A glutamate projects from a helix in the middle of the binding site on this target, a putative thioesterase from Eubacteriales. The binder is a nanobody, with residues numbered sequentially along each chain and not by an antibody scheme. No experimental data stand behind these structures or binding outcomes; all are predictions.

Target sequence: MSKWYHEKHIVEFNECDPSKTVYNSKYFVWFENSRFAIAEQVQLSSYVEKIAREQGDSIIFPVLEAECKFLLPIPMGTHLILRTKLEKPKAAKLVFKHIATGEFDGKEYAVATTTVGVLSAKNGLHMSLDDNFKKLINDYLES

Starting nanobody: DVQLQASGGGSVQAGGSLRLSCVASQNISSFRSIGWYRQVPGSQRERVALILRSNIIYAGSVEGRFTISRDNAKNSIYLQMNNLKPEDSAVYYCRAFLRGYYWGQGTQVTVSS

Predicted structure:
Amino acid sequence: MSKWYHEKHIVEFNECDPSKTVYNSKYFVWFENSRFAIAEQVQLSSYVEKIAREQGDSIIFPVLEAECKFLLPIPMGTHLILRTKLEKPKAAKLVFKHIATGEFDGKEYAVATTTVGVLSAKNGLHMSLDDNFKKLINDYLES
Amino acid sequence: DVQLQASGGGSVQAGGSLRLSCVASQNISSFRSIGWYRQVPGSQRERVALILRSNIIYAGSVEGRFTISRDNAKNSIYLQMNNLKPEDSAVYYCRAFLRGYYWGQGTQVTVSS
């Protein structure tokens, strides 16, 4: 079973181009907001603080790759349900799947994937997750 | 800088109630997260309750007993703590995220048997 984060969003005027449909870049703002919410639920900030305290290292989570399929244009005023899941990690990458659907019309407007790395100031981009990090992610996924 | 001022701690007998308040120095509707953490001596701060954009999260040990709420007009969040237990004794901190994390000063909650 997948753990989906859900968020409602009403498309605003300032998110739309002159055709009154959403600019491509605004989808990625929505996806980033959902990833932030998941990061808070995972408690990634606690992990970062622990590594800084115990190892003197600075950890950040850069986006490595983002892909969005724009299936249907989204009109201004659309009521969206934004769904995001963090996949169980197999490597030192956090893979997020995103789906944007219409709350009232049920239309699937977009599907996306965001891949996020683990970047250490001391060691560069991680190739594998440490056990504490894996446990933190797994605890979130099983909760 | 965001400033957070927590209050409402105190001593109470088990089964009692307390209400914590946290006032922010600016509009709390702009925060990406805001909530309550607690810490007992010798332990790491633990999350108690958190408001995320459209969701609220509770620690399992407090779910059903504690309620977090917000009042945007007063730039405040609250933690209503009911049916308090001795294991709820801790220093309680409010924390917010805007572009970084900001912590208030702690307020002591002591629950006696």

The glutamate is target E40. Its helix also carries E32, N33, F36, A37 and Q41, with the Y5–E7 strand to one side and the Q43 loop and a helical stretch around S45 to the other. Each variant is built on the incumbent, the best design so far, and compared with it.

## I57R+F97H

Binder I57 in CDR2 rests against target Q41, and binder F97 in CDR3 against target F36. Would I57R+F97H tighten or loosen the grip?

Loosen it greatly, the prediction says. No reliable pose emerges, so new contacts cannot be read. A more polar partner for F36 or a long cation beside Q41 could be responsible.

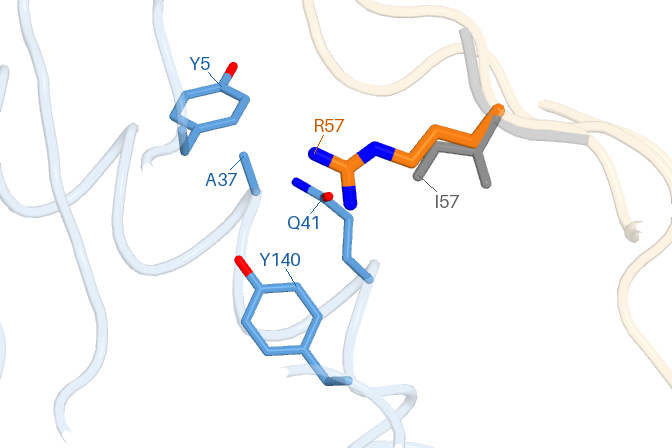
I57R is overlaid on the earlier pose near target Y5, A37 and Q41, with the old side chain gray, the new one orange and target residues blue. Only one of the repeated predictions is pictured each time, with dashes for its possible hydrogen bonds; the text goes by what most predictions agree on, which may be fewer bonds.

## R53S+Y101F

Binder R53 in CDR2 salt-bridges to target E7 and touches N33. Binder Y101 in CDR3 hydrogen-bonds to target E40 and lies against E40 and S45. Is binding preserved in R53S+Y101F?

No, predicted binding falls sharply. S53 offers E7 only a hydrogen bond, F101 keeps only S45, and binder R32 loses its hydrogen bond to N33. Losing the charge pair is a plausible cause, though the mutations are not separated.

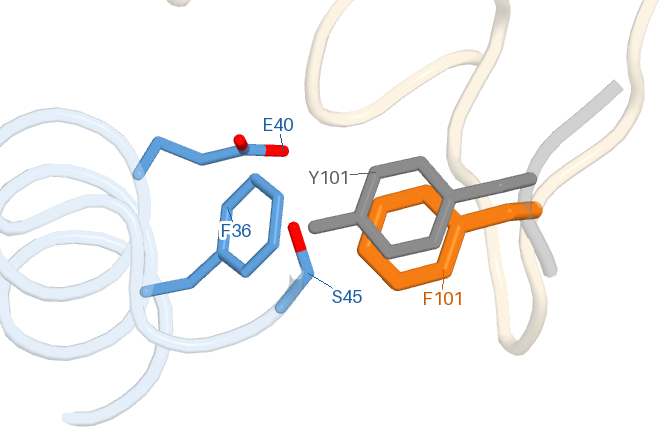
Y101F is shown with target F36, E40 and S45.

## S33L+R95Q

Binder S33 in CDR1 hydrogen-bonds to target E40 and touches F36, while binder R95 in CDR3 salt-bridges to E40. Is S33L+R95Q a stronger or weaker binder than the incumbent?

Much weaker in the model, with no dependable pose. Leucine cannot hydrogen-bond through its side chain and glutamine is uncharged, so E40 may be left poorly partnered.

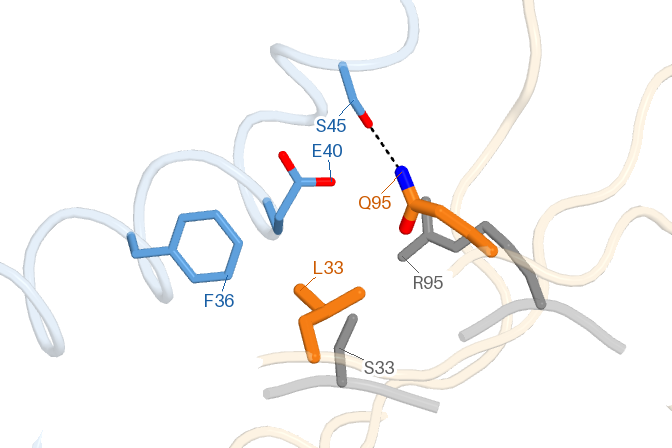
S33L+R95Q is shown with target F36, E40 and S45.

## R32F+I57N

Binder R32 in CDR1 salt-bridges to target E32, hydrogen-bonds to N33 and leans on F36; binder I57 touches target Q41. If R32F+I57N is introduced, does binding go down?

Yes, it is predicted to drop steeply. F32 lies against N33, F36 and A37, while N57 finds no lasting partner. Binder S33 also leaves F36, and binder N55 loses its hydrogen bond to Y5. Aromatic packing apparently cannot offset these combined losses.

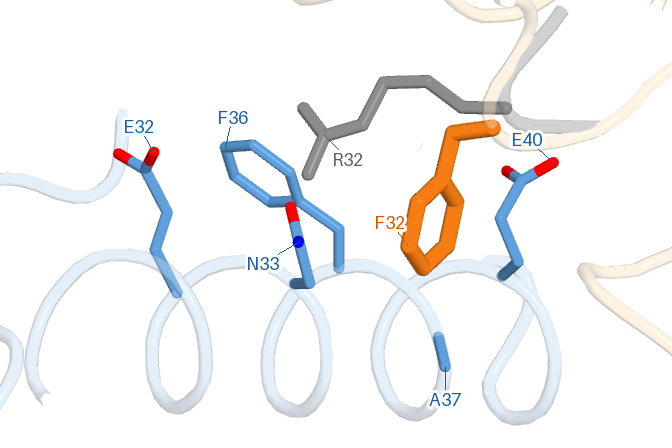
R32F is shown with target E32, N33, F36 and A37.

## S29T+Y101E

Binder S29 in CDR1 has no regular target contact, whereas binder Y101 touches target S45 and hydrogen-bonds to E40. Would S29T+Y101E be worth keeping for binding?

Yes, predicted binding improves, and this becomes the incumbent. The contacts do not explain why. T29 stays clear of the target, and E101 keeps S45 but gives up E40 and sits near the like-charged E49. Neither mutation can be credited alone.

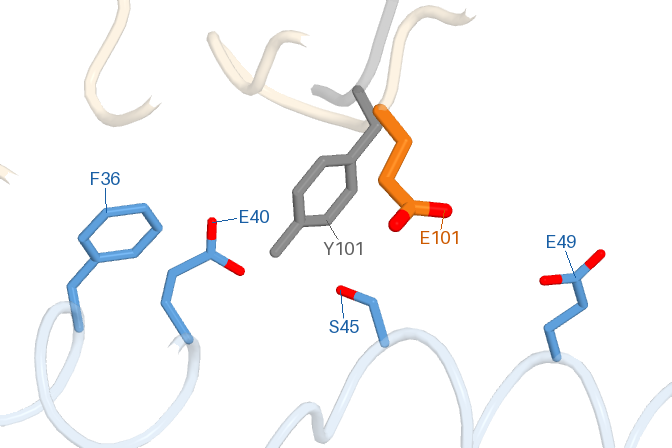
Y101E is shown with target E40, S45 and E49.

## S33Y+L52F

Binder S33 hydrogen-bonds to target E40, and binder L52 in CDR2 nestles against target F36, A37, E40 and Q41. What does S33Y+L52F do to the interaction?

It loosens the modelled interaction severely, leaving no trustworthy pose. Two added rings may be too bulky so close to the helix.

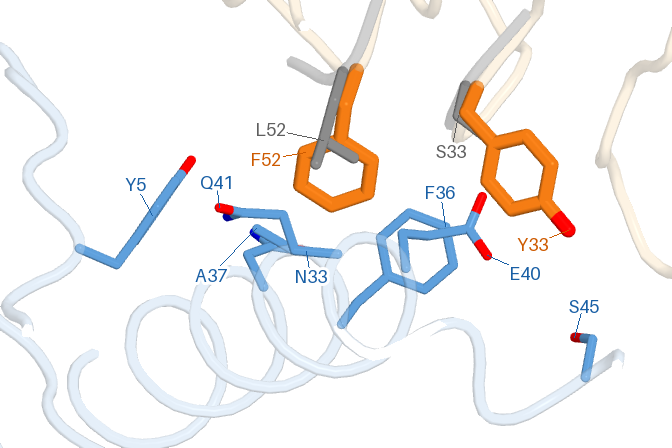
S33Y+L52F is overlaid on the earlier pose near target F36, A37, E40 and Q41.

## R95H

Binder R95 forms a salt bridge with target E40. Would R95H tighten or loosen the grip?

Loosen it drastically, by prediction, and the pose becomes uncertain. Histidine is shorter and usually neutral, so with these neighbours, including binder E101, it may fail to hold E40.

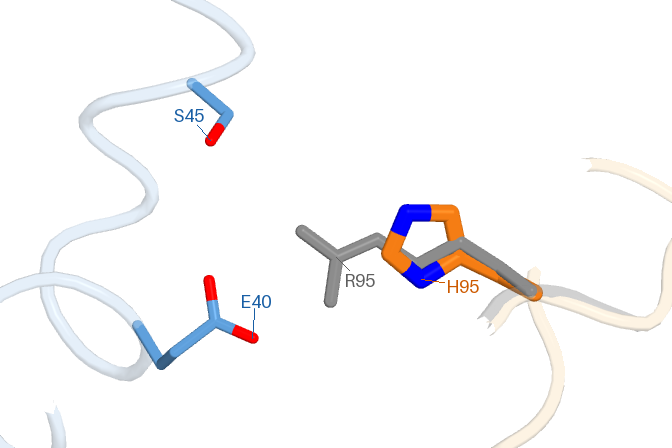
R95H is overlaid on the earlier pose near target E40 and S45.

## S33R+S54A

Binder S33 hydrogen-bonds to target E40, and binder S54 in CDR2 only grazes target E7. Is binding preserved in S33R+S54A?

No, it is expected to be greatly reduced, and the model settles on no clear pose. Arginine complements the charge of E40 but may not fit where serine does. A contribution from S54A cannot be excluded.

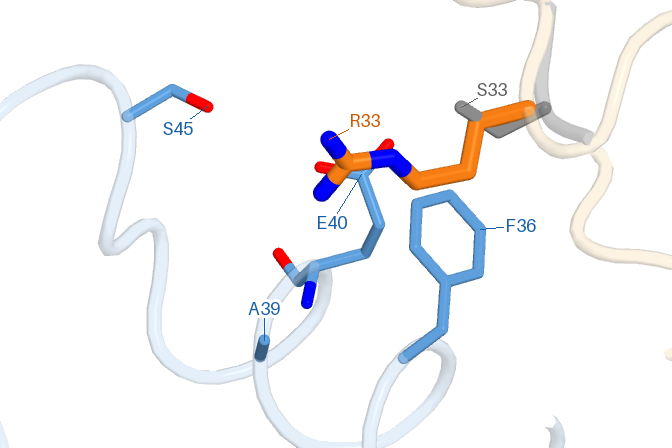
S33R is overlaid on the earlier pose near target F36, A39 and E40.

## R53N+R95K

Binder R53 and R95 salt-bridge to target E7 and E40, respectively, and R53 also touches N33. Is R53N+R95K stronger or weaker than the incumbent?

Far weaker as computed, without a convincing pose. Asparagine lacks arginine's charge and reach, while lysine keeps the charge but changes the hydrogen-bonding geometry. Either could matter.

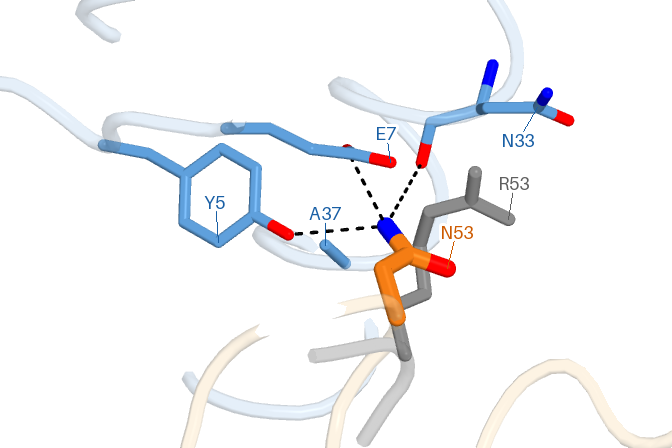
R53N is shown with target Y5, E7, N33 and A37.

## L50V

Binder L50 in CDR2 just brushes target E40. If L50V is introduced, does binding go down?

Yes, predicted binding drops heavily. V50 has no persistent target contact, and binder S33 now presses against E40. Such small shifts do not account for the loss; perhaps leucine supports the surrounding binder side chains.

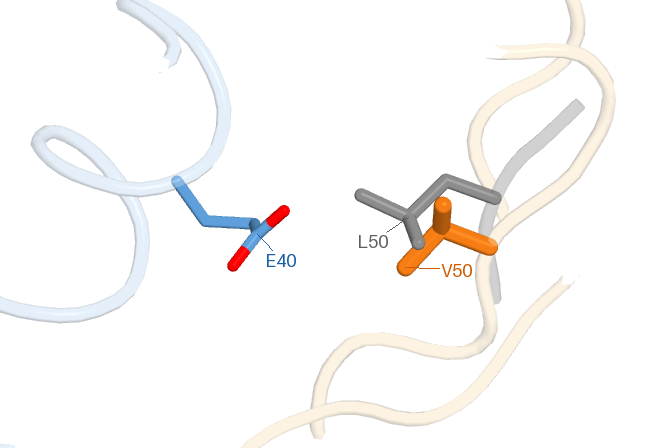
L50V is shown with target E40.

## R53G+E101Y

Binder R53 pairs with target E7 and touches N33, while binder E101 touches target S45 and lies near E49. Would R53G+E101Y be worth keeping?

No, modelled binding declines steeply. Y101 regains its hydrogen bond to E40, but G53 scarcely reaches E7. All three variants lacking R53 fare badly, which suggests its salt bridge matters, although each carries a second mutation.

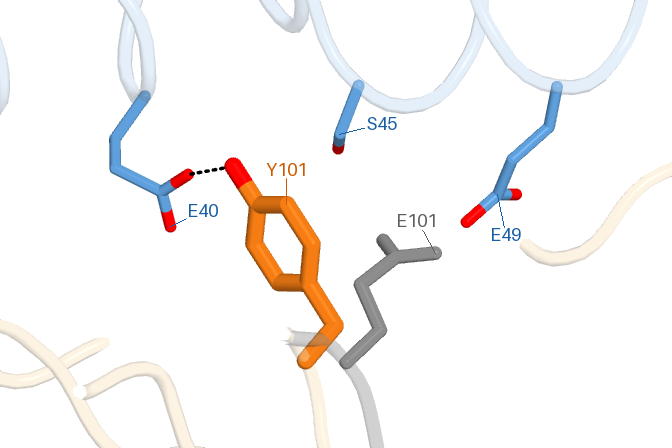
E101Y is shown with target E40, S45 and E49.

## S54H

Binder S54 makes only glancing contact with target E7. What does S54H do to the interaction?

Nothing notable; the predicted interaction holds and the incumbent stays. H54 makes no steady contact, probably because it sits at the rim. Elsewhere, binder L52 loses F36 and Q41, S33 moves against E40, and framework R47 trades a hydrogen bond at E40 for one at Q43.

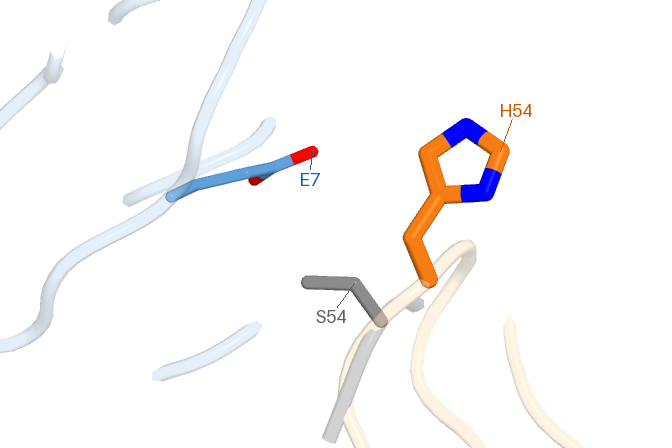
S54H is shown with target E7.

## I57D

Binder I57 rests on target Q41. Would I57D tighten or loosen the grip?

Tighten it, the prediction says, and I57D is carried forward. D57 keeps the contact and adds a hydrogen bond to Q41, whose amide plausibly prefers a carboxylate to a hydrocarbon. The backbones of binder R45 and R47 gain hydrogen bonds to target Q43, though a few other contacts lapse.

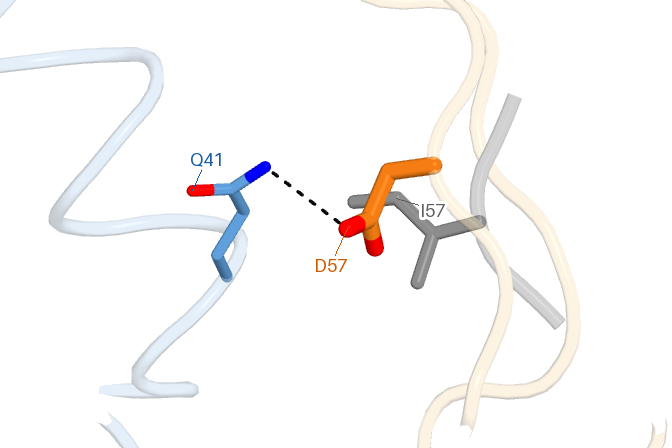
I57D is shown with target Q41.

## R95H+E101Y

Binder R95 salt-bridges to target E40, and binder E101 now hydrogen-bonds to target S45. Is binding preserved in R95H+E101Y?

Preserved and improved in the model, making this the incumbent. H95 hydrogen-bonds to E40 and packs against it, while Y101 lies on S45 and V48. In the framework, binder Y37 gains hydrogen bonds to S45 and the E40 backbone, and binder Q44 reaches target K50.

R95H alone fared badly earlier, so context matters. The shorter histidine may let the framework approach when Y101 and perhaps D57 are present.

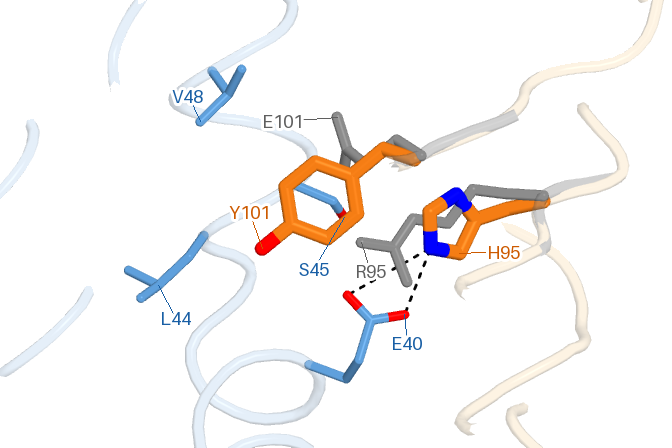
R95H+E101Y is shown, with the two binders superimposed, near target E40, L44, S45 and V48.

## N55Q+D57T

Binder N55 in CDR2 hydrogen-bonds to target Y5 and the H6 backbone, and binder D57 to target Q41. Is N55Q+D57T stronger or weaker than the incumbent?

Predicted to be much weaker. Q55 abandons the strand for Q41, T57 has no stable contact, and binder Y37 loses both hydrogen bonds. The original pair probably has the length and chemistry to hold strand and helix together.

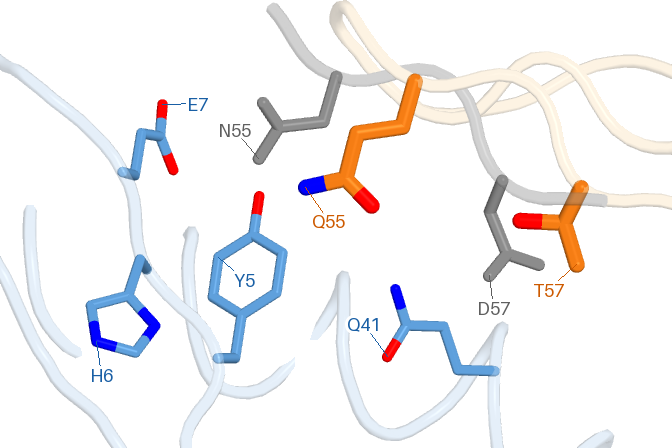
N55Q+D57T is shown with target Y5, H6, E7 and Q41.

## S33N+L52F

Binder S33 hydrogen-bonds to target E40, and binder L52 lies against target A37, E40 and Q41. If S33N+L52F is introduced, does binding go down?

Yes, the computed drop is large. N33 of the binder touches E40 without the hydrogen bond, and F52 exchanges E40 for Y5. Binder Y37 loses its hold on the E40 backbone and Q43. The larger side chains may push the binder out of register.

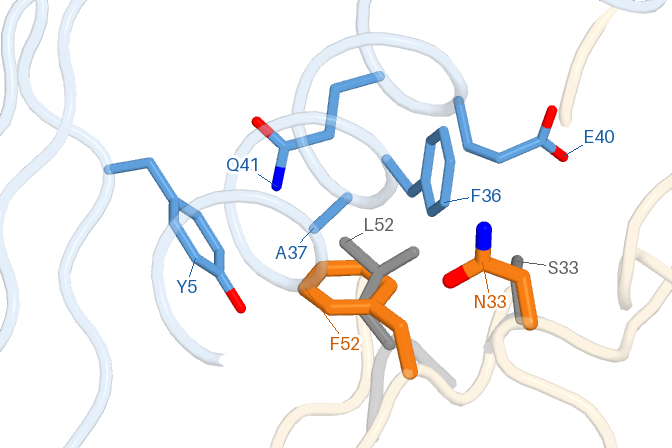
S33N+L52F is shown with target Y5, A37, E40 and Q41.

## What the target wants

The best design carries S29T+I57D+R95H, with tyrosine restored at 101, and is predicted to bind far better than the start.

Its sequence: DVQLQASGGGSVQAGGSLRLSCVASQNITSFRSIGWYRQVPGSQRERVALILRSNIDYAGSVEGRFTISRDNAKNSIYLQMNNLKPEDSAVYYCHAFLRGYYWGQGTQVTVSS

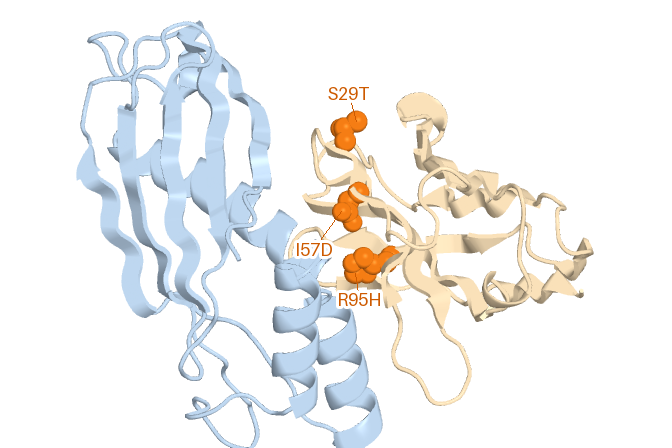
The final complex shows the target in pale blue, the binder in pale orange and side chains that differ from the start as orange spheres.

The predictions favor a close, partly polar fit around target E40: a small hydrogen-bond donor at binder 33, leucines at 50 and 52, and histidine at 95 in the company of Y101 and D57. They favor arginines at binder 32 and 53 for target E32 and E7, asparagine at 55 for the strand, aspartate at 57 for Q41, and phenylalanine at 97 against F36. Binder framework residues Y37, Q44, R45, R47 and W103 extend the interface along target Q43 to K50, including a salt bridge from R45 to E49.

The predictions disfavor enlarging binder 33 or 52, shortening 50, removing the arginines at 32 and 53, and changing 95 without regard to its neighbours. Most of these warnings come from paired mutations, so they are less certain for individual positions.